# Reading a nanobody interface on a RidA family protein

The surface this binder covers runs along a helix, through the loop that follows, and onto a strand. It belongs to a RidA family protein from Pseudomonadota, and the binder is a 126-residue nanobody. Every structure and binding outcome here comes from computation rather than experiment.

Target sequence: MYTAQIPIDENGDVVAGGIEAQTRQTLDNLKHTLECANVGMDSVLQVMIYVTDRDYLKTVNQVYAEYFEAPYPNRAALVIAGLAREEMLVELVVYAAVP

Starting binder: QVQLVESGGGLVQAGGSLRLSCAVSGRFFSALTMGWFRQAPGKEREFVAGIGAIDGRTYVADSAKGRFTISRDNAKNSVYLQMDSLKPEDTALYYCAAVYFLDFEYISDKDEYDYWGQGTQVTVSS

Modelled complex:
Amino acid sequence: MYTAQIPIDENGDVVAGGIEAQTRQTLDNLKHTLECANVGMDSVLQVMIYVTDRDYLKTVNQVYAEYFEAPYPNRAALVIAGLAREEMLVELVVYAAVP
Amino acid sequence: QVQLVESGGGLVQAGGSLRLSCAVSGRFFSALTMGWFRQAPGKEREFVAGIGAIDGRTYVADSAKGRFTISRDNAKNSVYLQMDSLKPEDTALYYCAAVYFLDFEYISDKDEYDYWGQGTQVTVSS
């Protein structure tokens, strides 16, 4: 299962509150997507982290630590020029094992 | 919110050994990339050894390779630096440092680390 997760609320709006709020929303959206597939966060094998500013990575990593437990999935973090919507500061592309 | 306290420093003769400890308080210890740095008088702070969060891979600076070993104990929220075959040039203030999920290729870059201890002095006499 491959999924892209973005920092949108139930109305499809990018959440306010900067990188911390956007990261939490993105990870909550991931958790919800995995629940709909009848798996948990421990099914995640690979996470690609995209941010629009290198200074965001420290906050992303702190929030990320709250959603995963060891053994951690493989990951890579990239700083990019921009995301599909200008308000987005972070996006996760995730590979998870599903039945 | 992450606090680091180093211990185990002291005076030792050349050829001797010391084990430094870093006690880490705060949540999510297993998510921290950990490093040891040192600063001798008149010199810049330099990397000694590091250990990754994700795969526990270690990297030791060339000046300490074969003599120093870094390890971690997630049950005790602690990181260790075993220092063998000590030399007078190892004399320095030794710092424990931490950061969440630092990629291994940056493990020796002091500017990537967010949390720092106060340091423990190691003095190696000839």

Residues are numbered sequentially along each chain, without an antibody numbering scheme.

In the binder's CDR1 loop, Phe28 rests on target Ala65 and Glu66, and Ser30 hydrogen-bonds to target Tyr72. Ile54 of CDR2 lies against target Tyr72 and Arg75. From CDR3, Tyr100 and Phe101 meet the helix, Tyr115 hydrogen-bonds to target Gln62, and Glu112 and Asp114 form salt bridges with target Arg54 and Lys58, respectively.

Each mutant is made from the running best, initially the starting binder, and compared with it.

## F28N

Q: Will the target be bound less tightly after F28N?

A: Yes, less tightly, the prediction says. Binder Phe28 covers target Ala65 and Glu66, whereas the Asn28 mutant cannot be placed reliably. A small polar amide is probably a poor substitute for that nonpolar cover. The change is dropped.

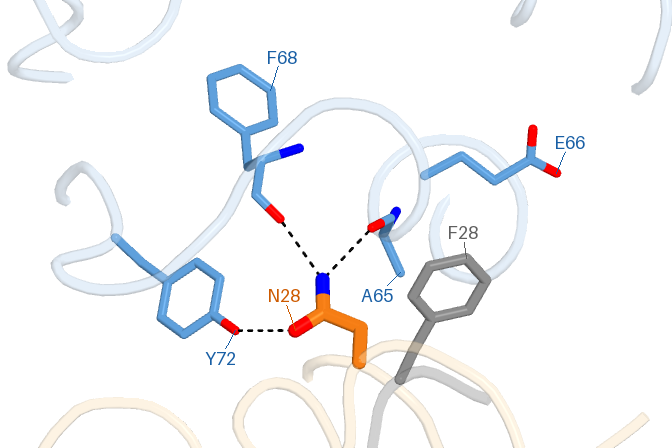
F28N near target Ala65, Glu66, Phe68 and Tyr72, with the old side chain gray, the new one orange and target residues blue. Dashes in these pictures mark polar contacts in a single prediction; the discussion ignores those that don't recur across predictions.

## L32F

Q: Hypothetically, would L32F make this binder worse at binding the target or better?

A: Better, as modelled, so this mutant becomes the running best. Neither leucine nor phenylalanine at this CDR1 position keeps steady contact with the target, and binder Tyr115 loses its hydrogen bond to target Gln62. The contacts do not explain the gain, though the ring might brace the binder's loops.

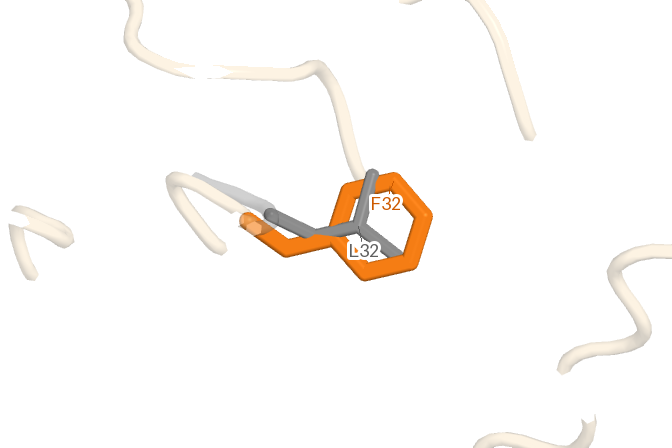
L32F, with no target residue close enough to draw.

## S30Q

Q: Is predicted binding to the target lower or higher after S30Q?

A: Lower. Binder Ser30 sits against target Tyr72 and hydrogen-bonds to it, but with glutamine the complex has no dependable arrangement. The longer side chain may not reproduce that close fit in these surroundings. Serine stays.

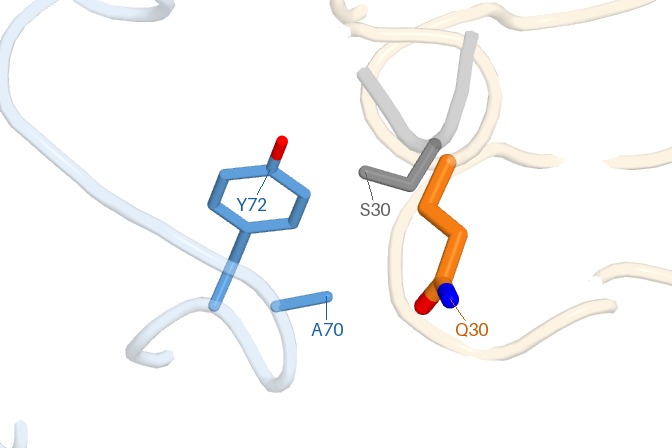
S30Q beside target Ala70 and Tyr72.

## A53F

Q: With A53F, is binding to the target expected to tighten or loosen?

A: Loosen, by the look of it. In the binder's CDR2, Ala53 only grazes target Tyr72, while Phe53 presses against it. Binder Tyr115 also gains contact with target Lys58. However, binder Ile54 leaves target Tyr72 and Arg75, and Glu112 loses a backbone hydrogen bond to target Lys58. The ring seems to displace a useful neighbour and is not kept.

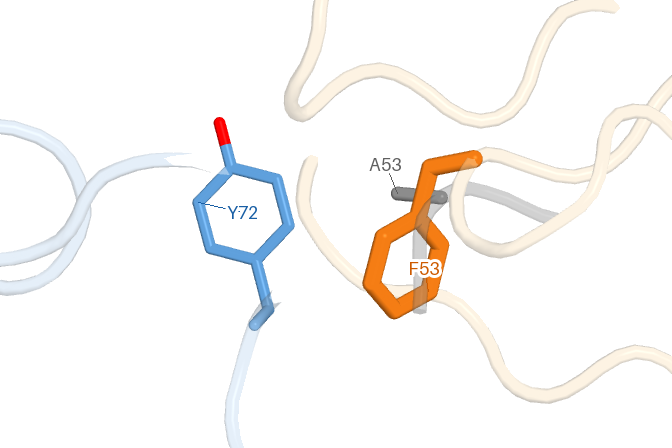
A53F next to target Tyr72.

## V99E

Q: Does the V99E mutant retain, exceed or fall short of the predicted binding of the running best?

A: It exceeds it and joins L32F in the running best. Binder Val99, in CDR3, hardly reaches target Lys58, whereas Glu99 lies against it. Extra reach and a negative charge near lysine plausibly help, although no salt bridge appears.

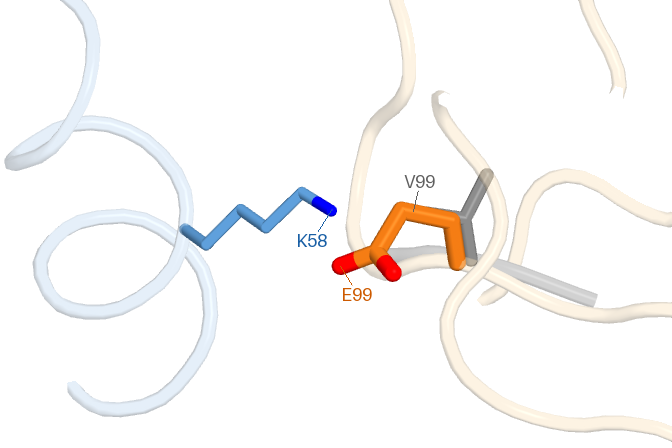
V99E beside target Lys58.

## Y115W

Q: Does Y115W help or hurt predicted binding?

A: Neither. Binder Tyr115 by now only brushes target Gln62, and Trp115 makes no lasting contact. There seems to be little to lose at this edge of the interface, and the larger ring adds nothing. Tyrosine stays.

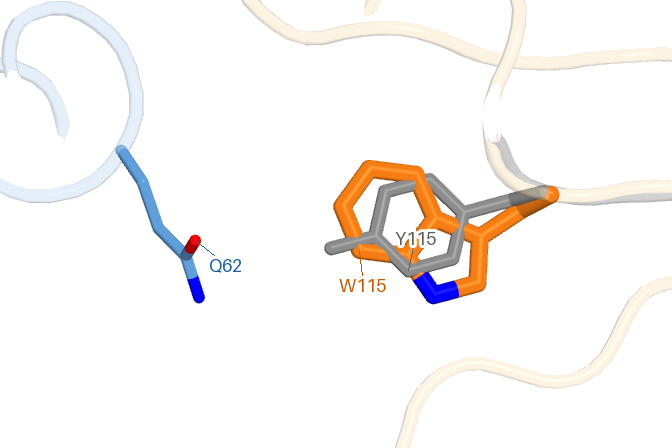
Y115W near target Gln62.

## F28L+S30Q+G52A

Q: Will the target be bound less tightly after F28L+S30Q+G52A?

A: No, about equally tightly in the model, so the running best stands. Binder Leu28 skims target Ala65 and Tyr72, giving up the phenylalanine's packing. Gln30 trades serine's contacts with target Tyr72 for packing on Ala70. Position 52, in CDR2, stays clear of the target.

Elsewhere, binder Ala31 swaps a backbone hydrogen bond to target Tyr72 for packing. At target Lys58, binder Asp111 gains a backbone hydrogen bond while Glu99 loses its packing. S30Q, unfavourable alone, appears tolerable in this company.

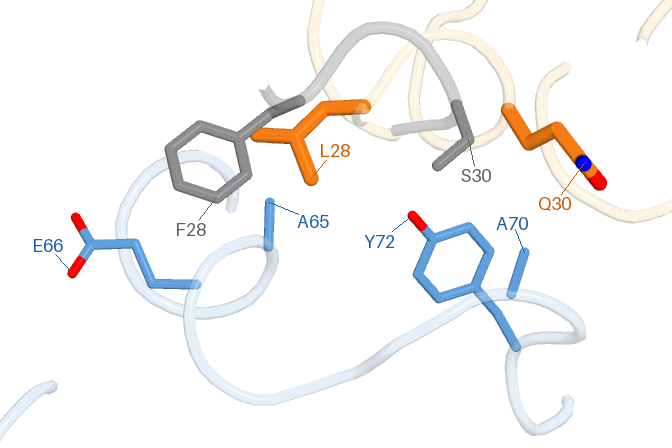
S30Q and F28L with target Ala65, Glu66, Ala70 and Tyr72.

## Y100L

Q: Hypothetically, would Y100L make this binder worse at binding the target or better?

A: Worse, according to the prediction. Binder Tyr100 spans Asn61, Gln62 and Ala65 on the target helix. Leu100 keeps the backbone hydrogen bond to Asn61 and the packing on Asn61 and Gln62, but misses Ala65. That lost coverage may outweigh new packing between binder Ala31 and target Tyr72. Tyrosine stays.

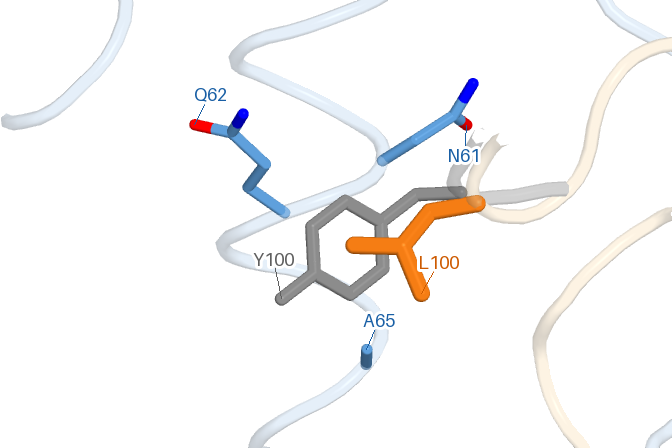
Y100L against target Asn61, Gln62 and Ala65.

## Y100H

Q: Is computed binding lower or higher after Y100H?

A: Lower, so the change is dropped. Like leucine, binder His100 holds the backbone hydrogen bond and the contacts with target Asn61 and Gln62 but does not reach Ala65. This suggests that covering Ala65 matters more than simply having a ring.

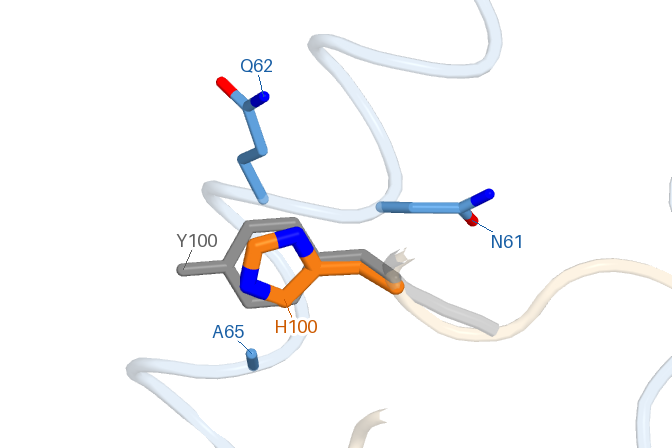
Y100H against target Asn61, Gln62 and Ala65.

## Y100L+D111N+Y115A

Q: With Y100L+D111N+Y115A, is predicted binding tightened or loosened?

A: Loosened, it seems, and the running best is unchanged. Binder Leu100 keeps its backbone hydrogen bond to target Asn61 but packs only on Gln62. Asn111 and Ala115 give up faint contacts with target Lys58 and Gln62, respectively.

Binder Glu99 gains a salt bridge with target Lys58. At target Tyr72, binder Ser30 stops packing and Ala31 exchanges its backbone hydrogen bond for packing. Ala65 is again missed by position 100, though no single change can be blamed.

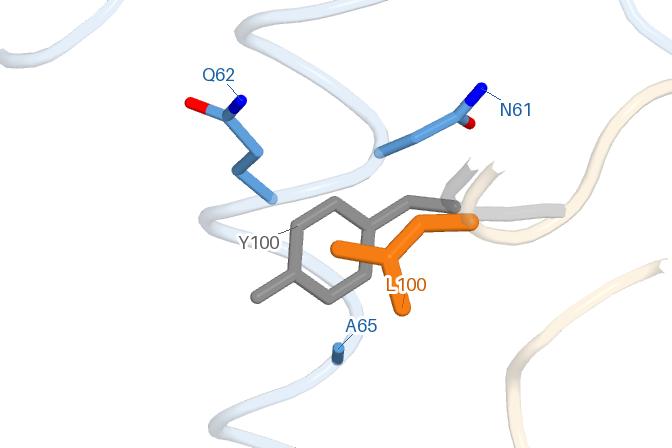
Y100L in this mutant, with target Asn61, Gln62 and Ala65.

## F28L+S30Q+Y100L

Q: Does F28L+S30Q+Y100L retain, exceed or fall short of the modelled binding of the running best?

A: It exceeds it, and all three changes are carried forward. Binder Leu28 touches target Ala65 and Tyr72 only lightly, while Gln30 replaces serine's hydrogen bond with packing on both Ala70 and Tyr72. Leu100 keeps its backbone hydrogen bond to target Asn61 and, although no longer packed against it, covers Gln62 and Ala65.

Binder Arg27 now hydrogen-bonds to the target backbone at Ala65 and Phe68. Binder Ala31 again trades its hydrogen bond to target Tyr72 for packing, and Glu99 eases off target Lys58. S30Q and Y100L are each unfavourable alone, so the gain belongs to the combination, perhaps through a reseating of CDR1.

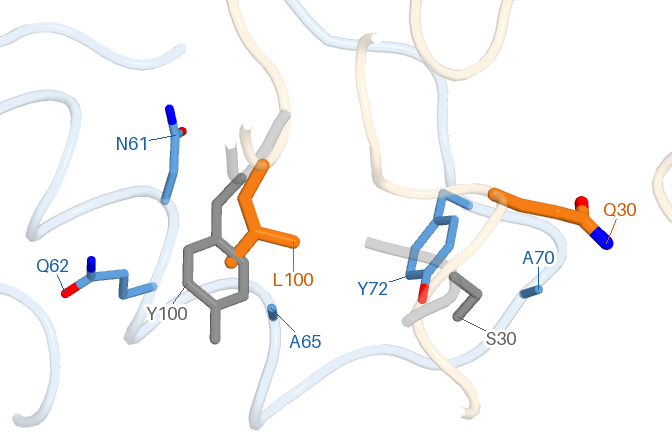
Y100L and S30Q with target Asn61, Gln62, Ala65, Ala70 and Tyr72.

## D103E

Q: Is D103E predicted to help or hurt?

A: Neither, so aspartate stays. Binder Asp103, in CDR3, just brushes target Leu57 and Ala77. The longer Glu103 packs on Ala77 and forms a salt bridge with target Arg75. The cost of taking these charges out of water may cancel the benefit.

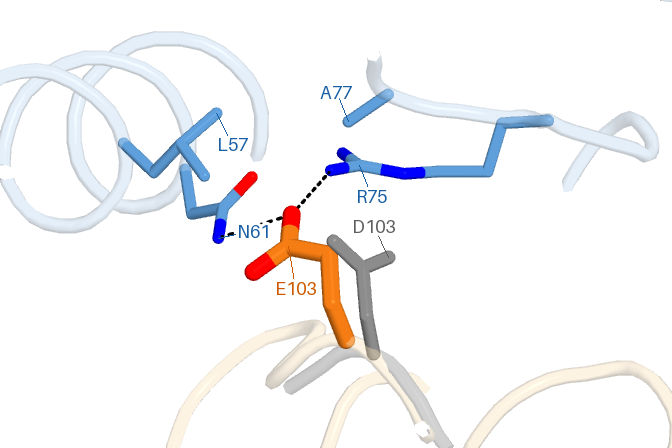
D103E among target Leu57, Asn61, Arg75 and Ala77.

## L28M+F101L+L102R

Q: Will the target be bound less tightly after L28M+F101L+L102R?

A: Yes, far less tightly by prediction, and no credible complex emerges. In the running best, binder Leu28 is peripheral and Leu102 has no steady target contact, but Phe101 nests among target Asn61, Tyr64, Ala65, Tyr72 and Arg75. Losing that ring is a natural suspect, though methionine or the added charge could contribute. None is kept.

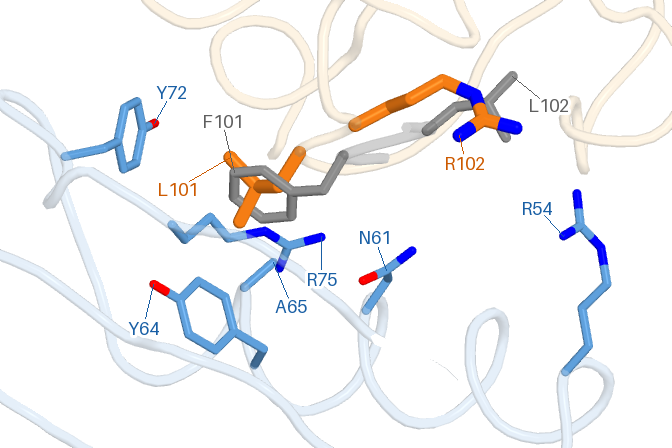
F101L and L102R near target Arg54, Asn61, Tyr64, Ala65, Tyr72 and Arg75.

## A31K+Y106Q+D114Y

Q: Hypothetically, would A31K+Y106Q+D114Y make this binder worse at binding the target or better?

A: Far worse in the model, which finds no trustworthy placement, so the mutant is set aside. Binder Ala31 fits against target Tyr72, where lysine could crowd. Binder Tyr106, in CDR3, lies along target Arg54 and hydrogen-bonds to it, a contact glutamine may not match. Tyrosine cannot replace the salt bridge from binder Asp114 to target Lys58. These possible costs cannot be separated.

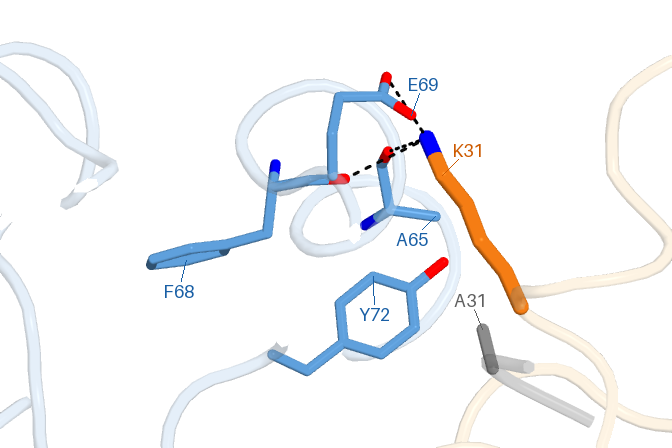
A31K near target Ala65, Phe68, Glu69 and Tyr72.

## F101D

Q: Is expected binding lower or higher after F101D?

A: Much lower, with no reliable bound arrangement, so phenylalanine stays. This single change removes the binder's ring from the pocket formed by target Asn61, Tyr64, Ala65, Tyr72 and Arg75. Aspartate is probably too small and too costly to bury there, even beside an arginine.

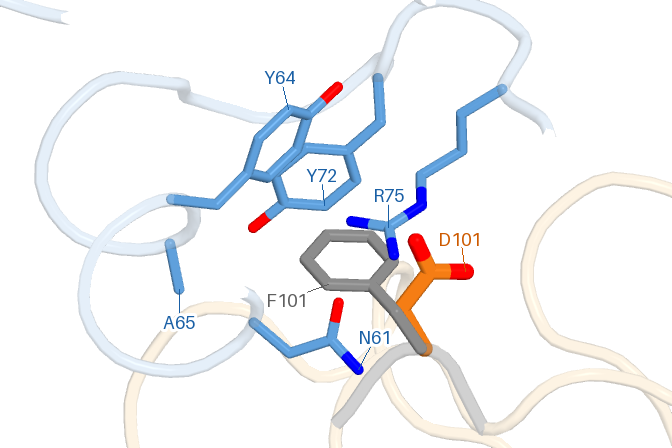
F101D laid onto the earlier design's pose, with target Asn61, Tyr64, Ala65, Tyr72 and Arg75.

## I54E+E99D+D103W

Q: With I54E+E99D+D103W, is modelled binding tightened or loosened?

A: Greatly loosened, by the look of it, and the changes are dropped. Binder Glu54 keeps isoleucine's contact with target Arg75 and adds a salt bridge, but leaves Tyr72. Asp99 turns a faint contact with target Lys58 into a salt bridge, and Trp103 settles onto target Leu57 and Ala77, which aspartate only grazes. Lost nonpolar cover on Tyr72 may outweigh these additions, but no change is isolated.

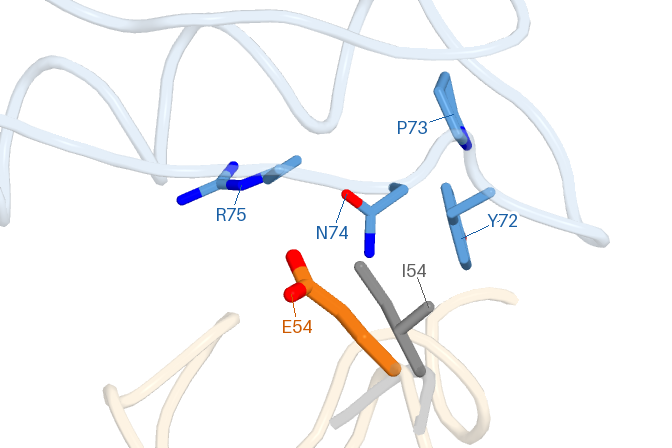
I54E beside target Tyr72, Pro73, Asn74 and Arg75.

## The final design

The best design overall carries F28L+S30Q+L32F+V99E+Y100L. It is predicted to bind far better than the starting binder, with moderate confidence in the modelled interface.

Final binder: QVQLVESGGGLVQAGGSLRLSCAVSGRLFQAFTMGWFRQAPGKEREFVAGIGAIDGRTYVADSAKGRFTISRDNAKNSVYLQMDSLKPEDTALYYCAAELFLDFEYISDKDEYDYWGQGTQVTVSS

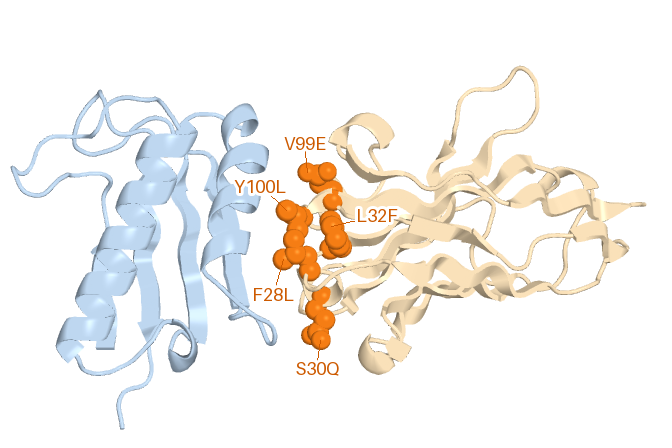
The final complex, with the target pale blue, the binder pale orange and side chains that differ from the start as orange spheres.

## What this target wants from a binder

The predictions favour an aromatic ring at binder position 101, filling the pocket around target Tyr64 and Tyr72. Beside it, position 100 does best when its backbone hydrogen-bonds to target Asn61 and its side chain covers Gln62 and Ala65. Tyrosine manages this, and leucine does so alongside Leu28 and Gln30.

Target Tyr72 appears to want close packing, supplied by binder Gln30, Ala31 and Ile54. Nearby, binder Arg27 bonds to the target backbone and forms a salt bridge with Glu69. Target Arg54 and Lys58 are met by acidic binder Glu112 and Asp114, plus Tyr106, though these three are not tested singly. Phe32 and Glu99 are also favoured, despite little direct contact in the final model.

The predictions discourage aspartate at binder position 101, asparagine at 28, a bulky ring at 53, and changes that pull Ile54 off target Tyr72. They also caution against trusting a new salt bridge for its own sake, or assuming that a change behaves the same alone and in combination.